The target was a bacterial flavin reductase like domain-containing protein.

Target sequence: MDNATKTPRRIFLGQALNGSALAWAMGGALVGTVSAQRAELPRRRLAEPGPMLPPVPAIFMTVNGRPGDPEEISVTWTFVVNGEPPQIGVAVGDEHIARDLVAMHQEFVLNVPTAGLVHPFDVVDMNSSRVADKFAMAGLSLGTAAVVDAPTINESPIQLECRVLHTLRVPPERTIYVAEVVATSVHEGICDEAGRLNVEAARFFGMTAGSGEFYTLGRKVGHIGQSVGRSDIRY

Starting minibinder sequence: MPEERKTPKYKKLYRIAKRLLRKAIRKEFKDPEDRRIARKAARNIAAFVAIYEKESEIDEFVKNPETKKLLKRQVRRGRKRRK

A model of the two together, with the target as the first chain:
Amino acid sequence: MDNATKTPRRIFLGQALNGSALAWAMGGALVGTVSAQRAELPRRRLAEPGPMLPPVPAIFMTVNGRPGDPEEISVTWTFVVNGEPPQIGVAVGDEHIARDLVAMHQEFVLNVPTAGLVHPFDVVDMNSSRVADKFAMAGLSLGTAAVVDAPTINESPIQLECRVLHTLRVPPERTIYVAEVVATSVHEGICDEAGRLNVEAARFFGMTAGSGEFYTLGRKVGHIGQSVGRSDIRY
Amino acid sequence: MPEERKTPKYKKLYRIAKRLLRKAIRKEFKDPEDRRIARKAARNIAAFVAIYEKESEIDEFVKNPETKKLLKRQVRRGRKRRK
Repeated sequence: MDNATKTPRRIFLGQALNGSALAWAMGGALVGTVSAQRAELPRRRLAEPGPMLPPVPAIFMTVNGRPGDPEEISVTWTFVVNGEPPQIGVAVGDEHIARDLVAMHQEFVLNVPTAGLVHPFDVVDMNSSRVADKFAMAGLSLGTAAVVDAPTINESPIQLECRVLHTLRVPPERTIYVAEVVATSVHEGICDEAGRLNVEAARFFGMTAGSGEFYTLGRKVGHIGQSVGRSDIRY
Repeated sequence: MPEERKTPKYKKLYRIAKRLLRKAIRKEFKDPEDRRIARKAARNIAAFVAIYEKESEIDEFVKNPETKKLLKRQVRRGRKRRK
């Protein structure tokens, strides 16, 4: 926010607002008033619980197929486990062939798409069965990983090459793989010389659990470490 | 997948695949540590075969040079983790 910089206000008024102790109080009052208004909003419990996490990464996972056979592509629920050492988790449905291919190969690639790939992403997500050649159906091109034995998606600007560390069965229907990221590759120009990602240019998108929609990242609203005056943390 | 693993068909195919893979491992790897790592990998391969392959195709799957490459990669990976 805002802003506001603003019309003087409303009025919180008097409440609200002023001098040195008064300036502290006014500053605190304005911030506190916004926070207090959110805290006082009525709340409703939904009839059904759900994993309503609006910012969920949109990620393609690629893995080799049967030895000598075509490669496999799936979409996954993906999360960061650790920054150092670099570790991620993926949750894969127990009915997907990709779950069994990762178990067999123990290596895979996570490919981070941008908004131009939303339609291909939905094509892959909706074709969870053993449909032949999902790469061709989605209009995606195969590449070769640098370190692991797995395919890559050339159109994705970020590729994370992964080796399985742990496998966790999550009944009734999921398996989580925790994996080490052993190599990270990016399209030229998506990172600066120090390897810091330029998010504004890239148009990454996420999924909204709870509404079933895709959104690009919006405007930058802050940075990690801002509350303590640091701008050098990037994970 | 748990239901498929309980069927007599799955259990039969898993046993066949596992046996053939262990035979191939004895021919391919001499070092006991390499054999141990390869046998661990073979369990995952046999599980895949038992779900997705026809009985008549198991021997061909195990003899495929790409299956041998897969085992070798996993032995190399397993050796690195112990170092």

Every structure and effect on binding described here was computed, not measured, and reflects how a structure prediction model judged the interface.

## Trial 1: Gln74→Ser

Gln74, in the binder's fifth helix, hydrogen-bonded to the backbone of target Met104. With Gln74→Ser, the binder was predicted to underperform the starting design, which remained the template for further substitutions. The model could not place the variant reliably, and serine was probably too short to reach that backbone.

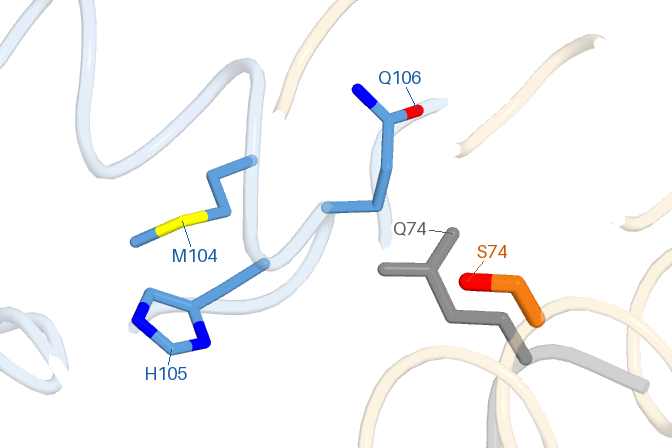
Gln74→Ser, with the old side chain in gray, the new one in orange, and target Met104, His105 and Gln106 in blue. Throughout, dashed lines are the polar contacts of just the one model drawn; the text goes by what most predictions agree on, which may be fewer bonds.

## Trial 2: Tyr52→Leu

Tyr52, in binder helix 3, lay against target Ile97 and Asp100 and hydrogen-bonded to the latter. The Tyr52→Leu variant's predicted engagement with the target faded sharply, and no dependable binding arrangement emerged. Leucine is hydrophobic but has neither a flat ring nor a hydroxyl, so it likely gave up both close packing and the hydrogen bond.

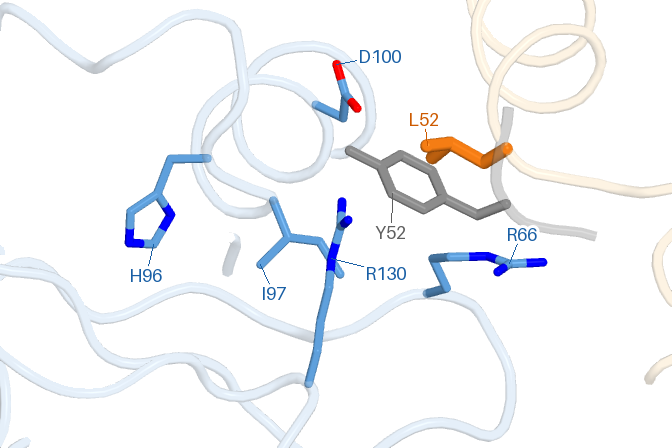
Tyr52→Leu beside target Arg66, Ile97 and Asp100.

## Trial 3: Asn64→His

Asn64, in a binder loop, only grazed target Pro67 and Gly68. When Asn64→His was made, predicted binding went up, and the variant became the template.

His64 rested on target Pro67, suggesting that its ring offered the proline a better surface than the small amide had. Elsewhere, binder Gln74 moved its hydrogen bond from the backbone of target Met104 to that of His105.

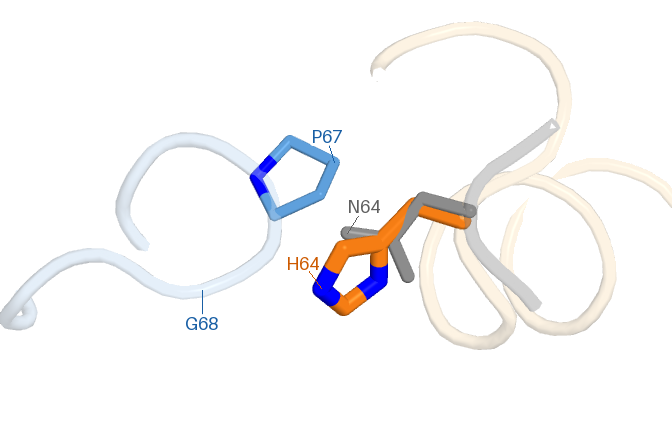
Asn64→His next to target Pro67 and Gly68.

## Trial 4: Ile16→Lys

Ile16, in binder helix 2, had no consistent contact with the target. Swapping in lysine left a weaker predicted binder with an uncertain placement, so Ile16 stayed. Interface contacts did not explain this, though a charge in place of a hydrophobic side chain may have unsettled the binder's own fold.

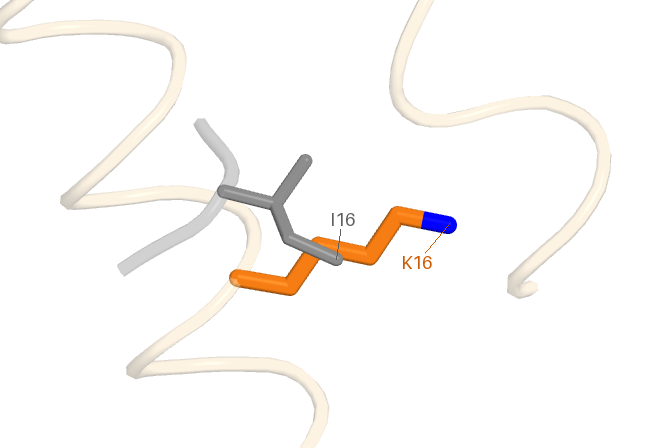
Ile16→Lys, with no target residue near enough to be shown.

## Trial 5: Phe48→Tyr + Ile51→Glu

Both positions were in binder helix 3. Phe48 nestled among target Arg66, Ile97, Asp100, Leu101 and Met104, while Ile51 just brushed Asp100. Per the model, the pair severely impaired recognition of the target, and it was dropped.

No reliable complex was available to inspect. The tyrosine hydroxyl may have crowded a largely hydrophobic pocket, or the glutamate may have been repelled by target Asp100.

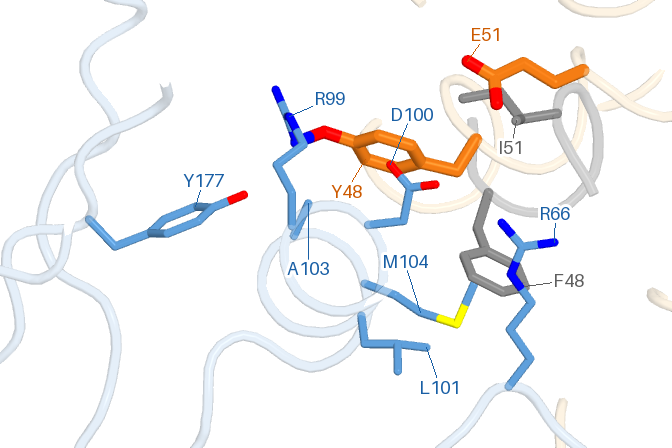
Phe48→Tyr + Ile51→Glu among target Arg66, Asp100, Leu101 and Met104.

## Trial 6: Arg5→Glu + Glu66→Trp

Arg5, in binder helix 1, formed a salt bridge with target Asp100 while lying near the positive Arg99. Glu66, in binder helix 5, leaned on target Pro67. This variant was predicted to bind far less tightly than the template, and its position on the target was unresolved.

Reversing the charge at position 5 could have turned attraction to Asp100 into repulsion, and tryptophan may have been too bulky beside Pro67. The trial could not separate these effects.

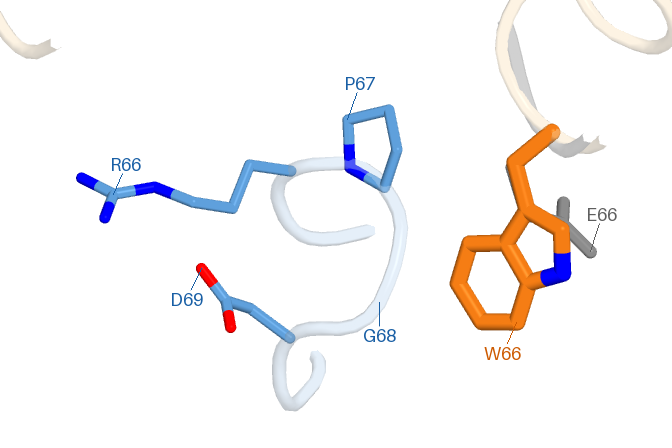
Glu66→Trp overlaid on the template's pose, near target Arg66, Pro67, Gly68 and Asp69.

## Trial 7: Ile51→Leu

Binder Ile51 made only glancing contact with target Asp100. With Ile51→Leu, the binder was predicted to perform much like the template, which kept its isoleucine. Leucine touched Asp100 just as lightly, suggesting that this peripheral position tolerated a hydrophobic side chain of the same size.

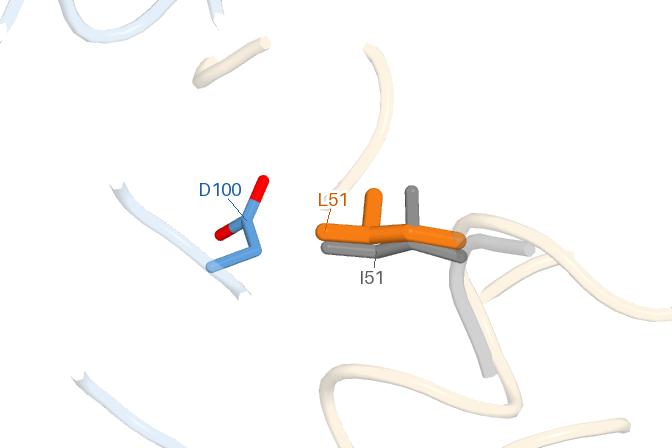
Ile51→Leu beside target Asp100.

## Trial 8: Phe48→Thr + Arg77→His

Binder Phe48 occupied the pocket around target Ile97, Leu101 and Met104. Arg77, in binder helix 5, pressed against target Arg163 despite their shared positive charge. The variant's modelled engagement fell steeply, and neither substitution was kept.

The model found no convincing way to seat it. Threonine probably left much of the pocket empty, which could have masked any effect of the histidine.

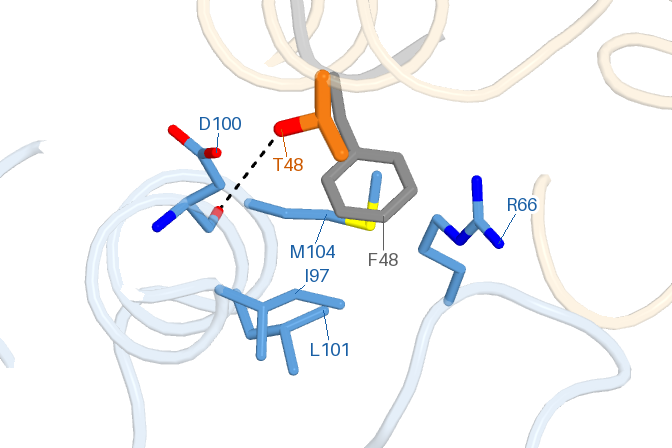
Phe48→Thr amid target Arg66, Ile97, Asp100, Leu101 and Met104.

## Trial 9: Tyr52→Gln + Phe61→Met

Binder Tyr52 contacted target Ile97 and Asp100, and Phe61, in binder helix 4, touched target Pro67 and Met104. With both replaced, predicted binding went down a long way, and the template stood.

The new contacts could not be established. Glutamine can hydrogen-bond and methionine is hydrophobic, but these flexible side chains may have been poor substitutes for rigid aromatic rings at one or both sites.

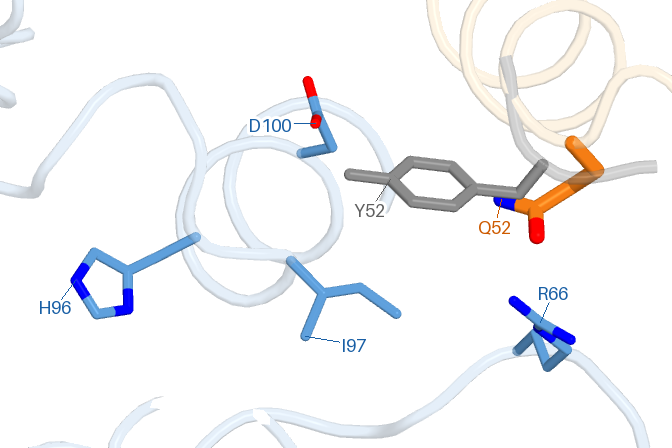
Tyr52→Gln superimposed on the template's pose, with target Arg66, His96, Ile97 and Asp100.

## Trial 10: Arg5→Lys + Leu70→Phe

Binder Arg5 paired with target Asp100, while Leu70, in binder helix 5, sat against target Met104 and His105. Swapping in lysine and phenylalanine produced a much weaker predicted binder, which was set aside.

Its placement was unreliable. Phenylalanine may have been too large for the space, or lysine, though still positive, may not have reproduced the geometry of arginine's salt bridge.

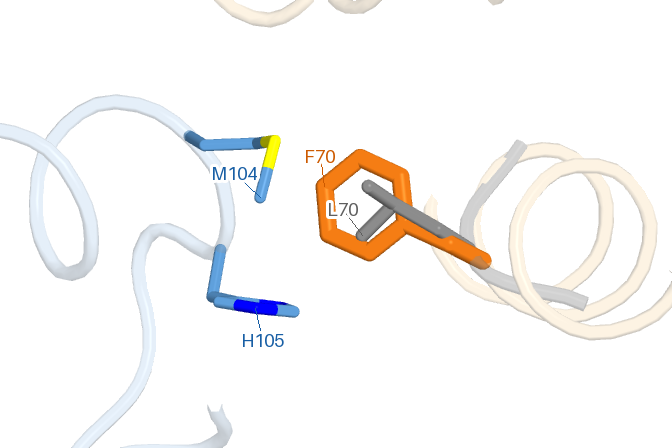
Leu70→Phe overlaid on the template's pose, beside target Met104 and His105.

## Trial 11: Asn44→Ile + Leu70→Thr

Asn44, in binder helix 3, touched target Ala103 and hydrogen-bonded to its backbone. Binder Leu70 covered the target's neighboring Met104 and His105. According to the model, these substitutions greatly impaired recognition, so the template was unchanged.

No trustworthy complex emerged. Isoleucine's side chain cannot make that hydrogen bond, and threonine offers less hydrophobic surface than leucine, so either loss could have been responsible.

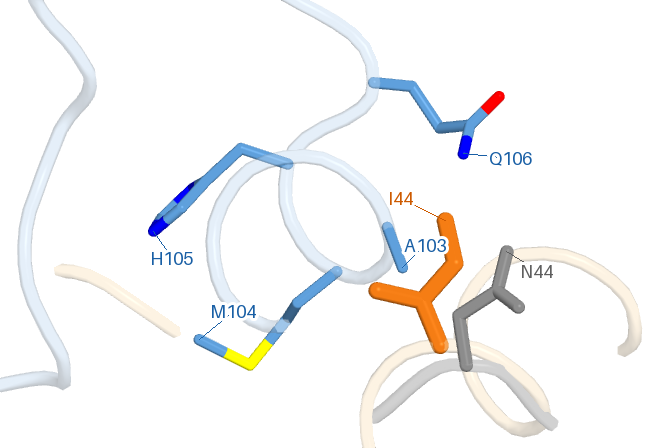
Asn44→Ile laid over the template's pose, near target Ala103, Met104, His105 and Gln106.

## Trial 12: Phe48→Ile

Here binder Phe48, surrounded by target Arg66, Ile97, Asp100, Leu101 and Met104, was changed alone. The Phe48→Ile variant was expected to bind far less tightly than the template, and the model could not settle on its position. Hydrophobicity alone was apparently not enough for this pocket, which seemed to need the reach and flat shape of the phenyl ring.

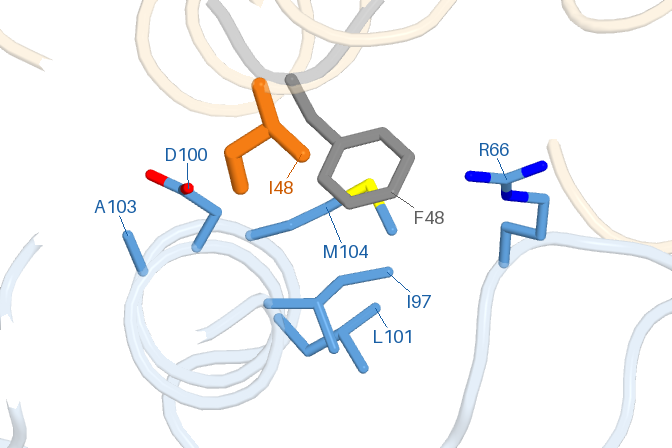
Phe48→Ile superimposed on the template's pose, among target Arg66, Ile97, Asp100, Leu101 and Met104.

## Trial 13: Met1→Lys + Arg77→Asn

Met1, at the binder's N-terminus, skimmed target Arg169, and binder Arg77 lay against the like-charged target Arg163. With both substitutions, the binder outperformed the template in the prediction and replaced it.

Lys1 now contacted target Glu95, while Asn77 hydrogen-bonded to target Glu107 and still touched Arg163. Binder Gln74 and Arg81 also gained hydrogen bonds to the backbones of target Met104 and Val164, respectively. Less repulsion and better polar pairing plausibly helped, but neither substitution could be credited alone.

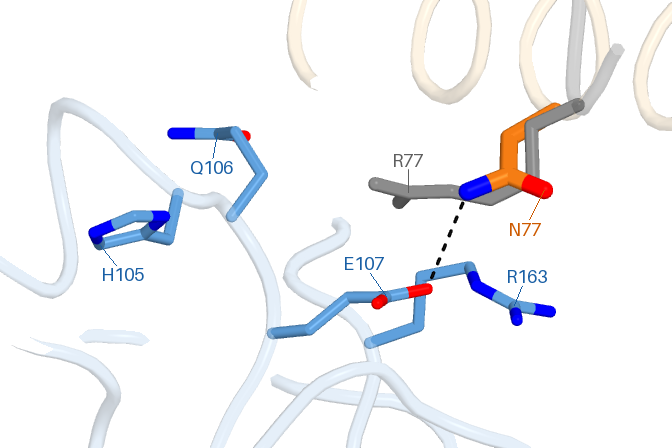
Arg77→Asn with target His105, Gln106, Glu107 and Arg163.

## Trial 14: Lys1→Arg + Arg5→Phe

The binder's new Lys1 rested against target Glu95, and its Arg5 formed a salt bridge with target Asp100, close to Arg99 and Arg169. The variant's computed engagement faded badly, and both substitutions were discarded.

The model gave no firm placement. Phenylalanine could not keep the salt bridge, a loss that may have outweighed any relief from nearby positive charges, although Lys1→Arg could also have contributed.

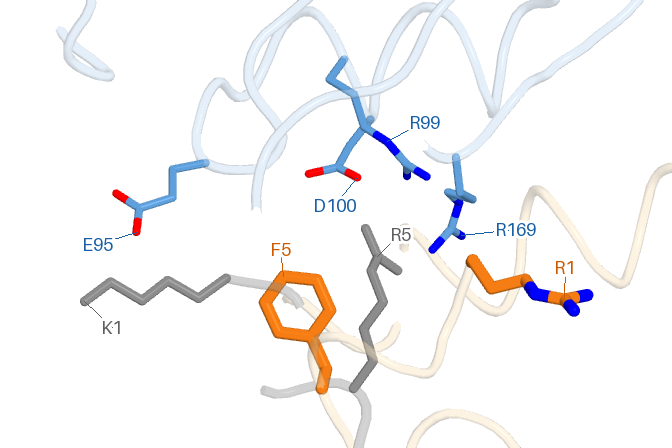
Lys1→Arg + Arg5→Phe overlaid on the template's pose, near target Glu95, Arg99, Asp100 and Arg169.

## Trial 15: Leu70→Ile + Lys80→Arg

In binder helix 5, Leu70 touched target Met104 and His105, while Lys80 had no lasting target contact. When both were changed, predicted binding rose, and this variant became the template.

Ile70 kept the same partners, and Arg80 came near target Arg163, a like charge. These contacts did not readily explain the gain. Isoleucine's different branching may have fitted the surface better, but it was not tested alone.

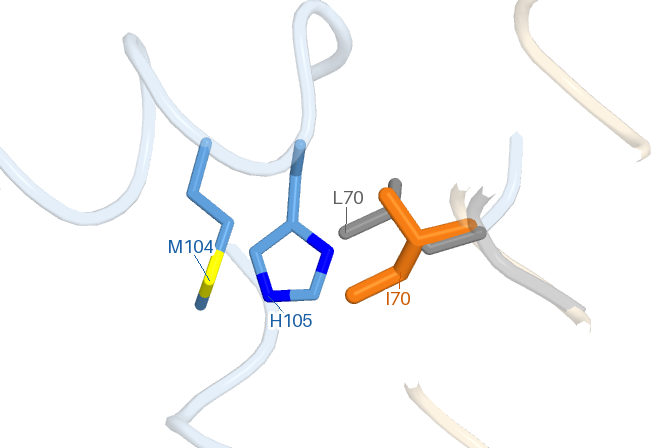
Leu70→Ile against target Met104 and His105.

## Trial 16: Lys18→Met + Glu66→Lys

Lys18, in binder helix 2, had no regular partner on the target, and binder Glu66 leaned on target Pro67. Swapping in methionine and lysine left a far weaker predicted binder with no clear placement, so the template stayed.

The old contacts did not account for so large a drop. One possibility is that a positive charge at binder position 66 was unwelcome near the target loop carrying Arg66, though an effect of Lys18→Met could not be excluded.

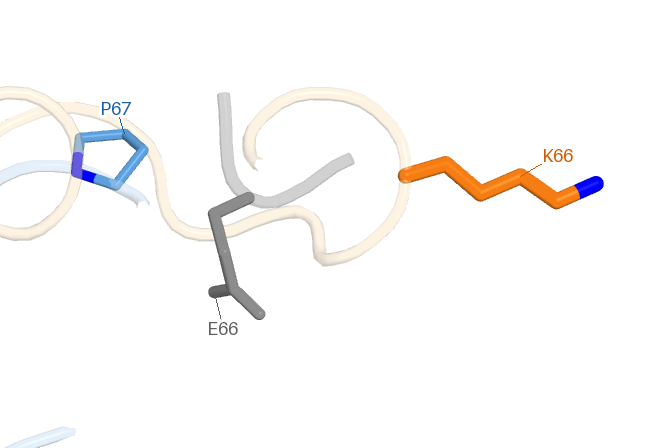
Glu66→Lys laid over the template's pose, beside target Pro67.

## The final design and what the predictions favored

The best design came from trial 15 and carried Met1→Lys + Asn64→His + Leu70→Ile + Arg77→Asn + Lys80→Arg. It was predicted to bind far better than the starting design, with a confidently modelled interface.

Final sequence: KPEERKTPKYKKLYRIAKRLLRKAIRKEFKDPEDRRIARKAARNIAAFVAIYEKESEIDEFVKHPETKKILKRQVRNGRRRRK

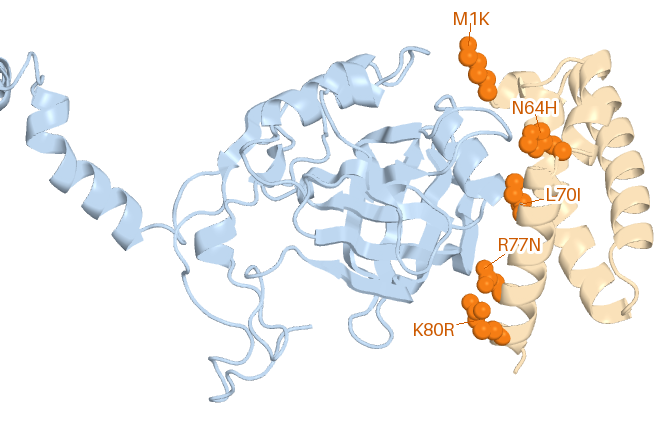
The final complex, with the target in pale blue, the binder in pale orange and the side chains that differ from the start as orange spheres.

The predictions favored an aromatic core against the target helix spanning Ile97 to His105. Binder position 48 called for phenylalanine, and position 52 for tyrosine, whose hydroxyl could pair with target Asp100. An aliphatic replacement at either was enough to cause a large predicted loss. Nearby, the rings of binder Phe61 and His64 covered target Pro67, with histidine improving on asparagine by itself. Binder position 70 suited a medium-sized hydrophobic residue, isoleucine or leucine, against target Met104 and His105.

Around that core, the favored designs used polar side chains that could reach their partners. Binder Asn44 and Gln74 hydrogen-bonded to the target backbone, and the neutral Asn77 bonded to target Glu107 beside Arg163. Salt bridges joined binder Arg5 to target Asp100, binder Glu53 to target Arg66, and binder Lys69 and Arg73 to the target's acidic patch around Asp149.

The predictions argued most directly against removing the binder's rings at 48 and 52, shortening Gln74, or putting lysine at 16. Paired substitutions gave less certain warnings against replacing Arg5, Asn44, Phe61 or Glu66, adding a hydroxyl at 48 or an acid at 51, and making position 70 either bulky or small and polar.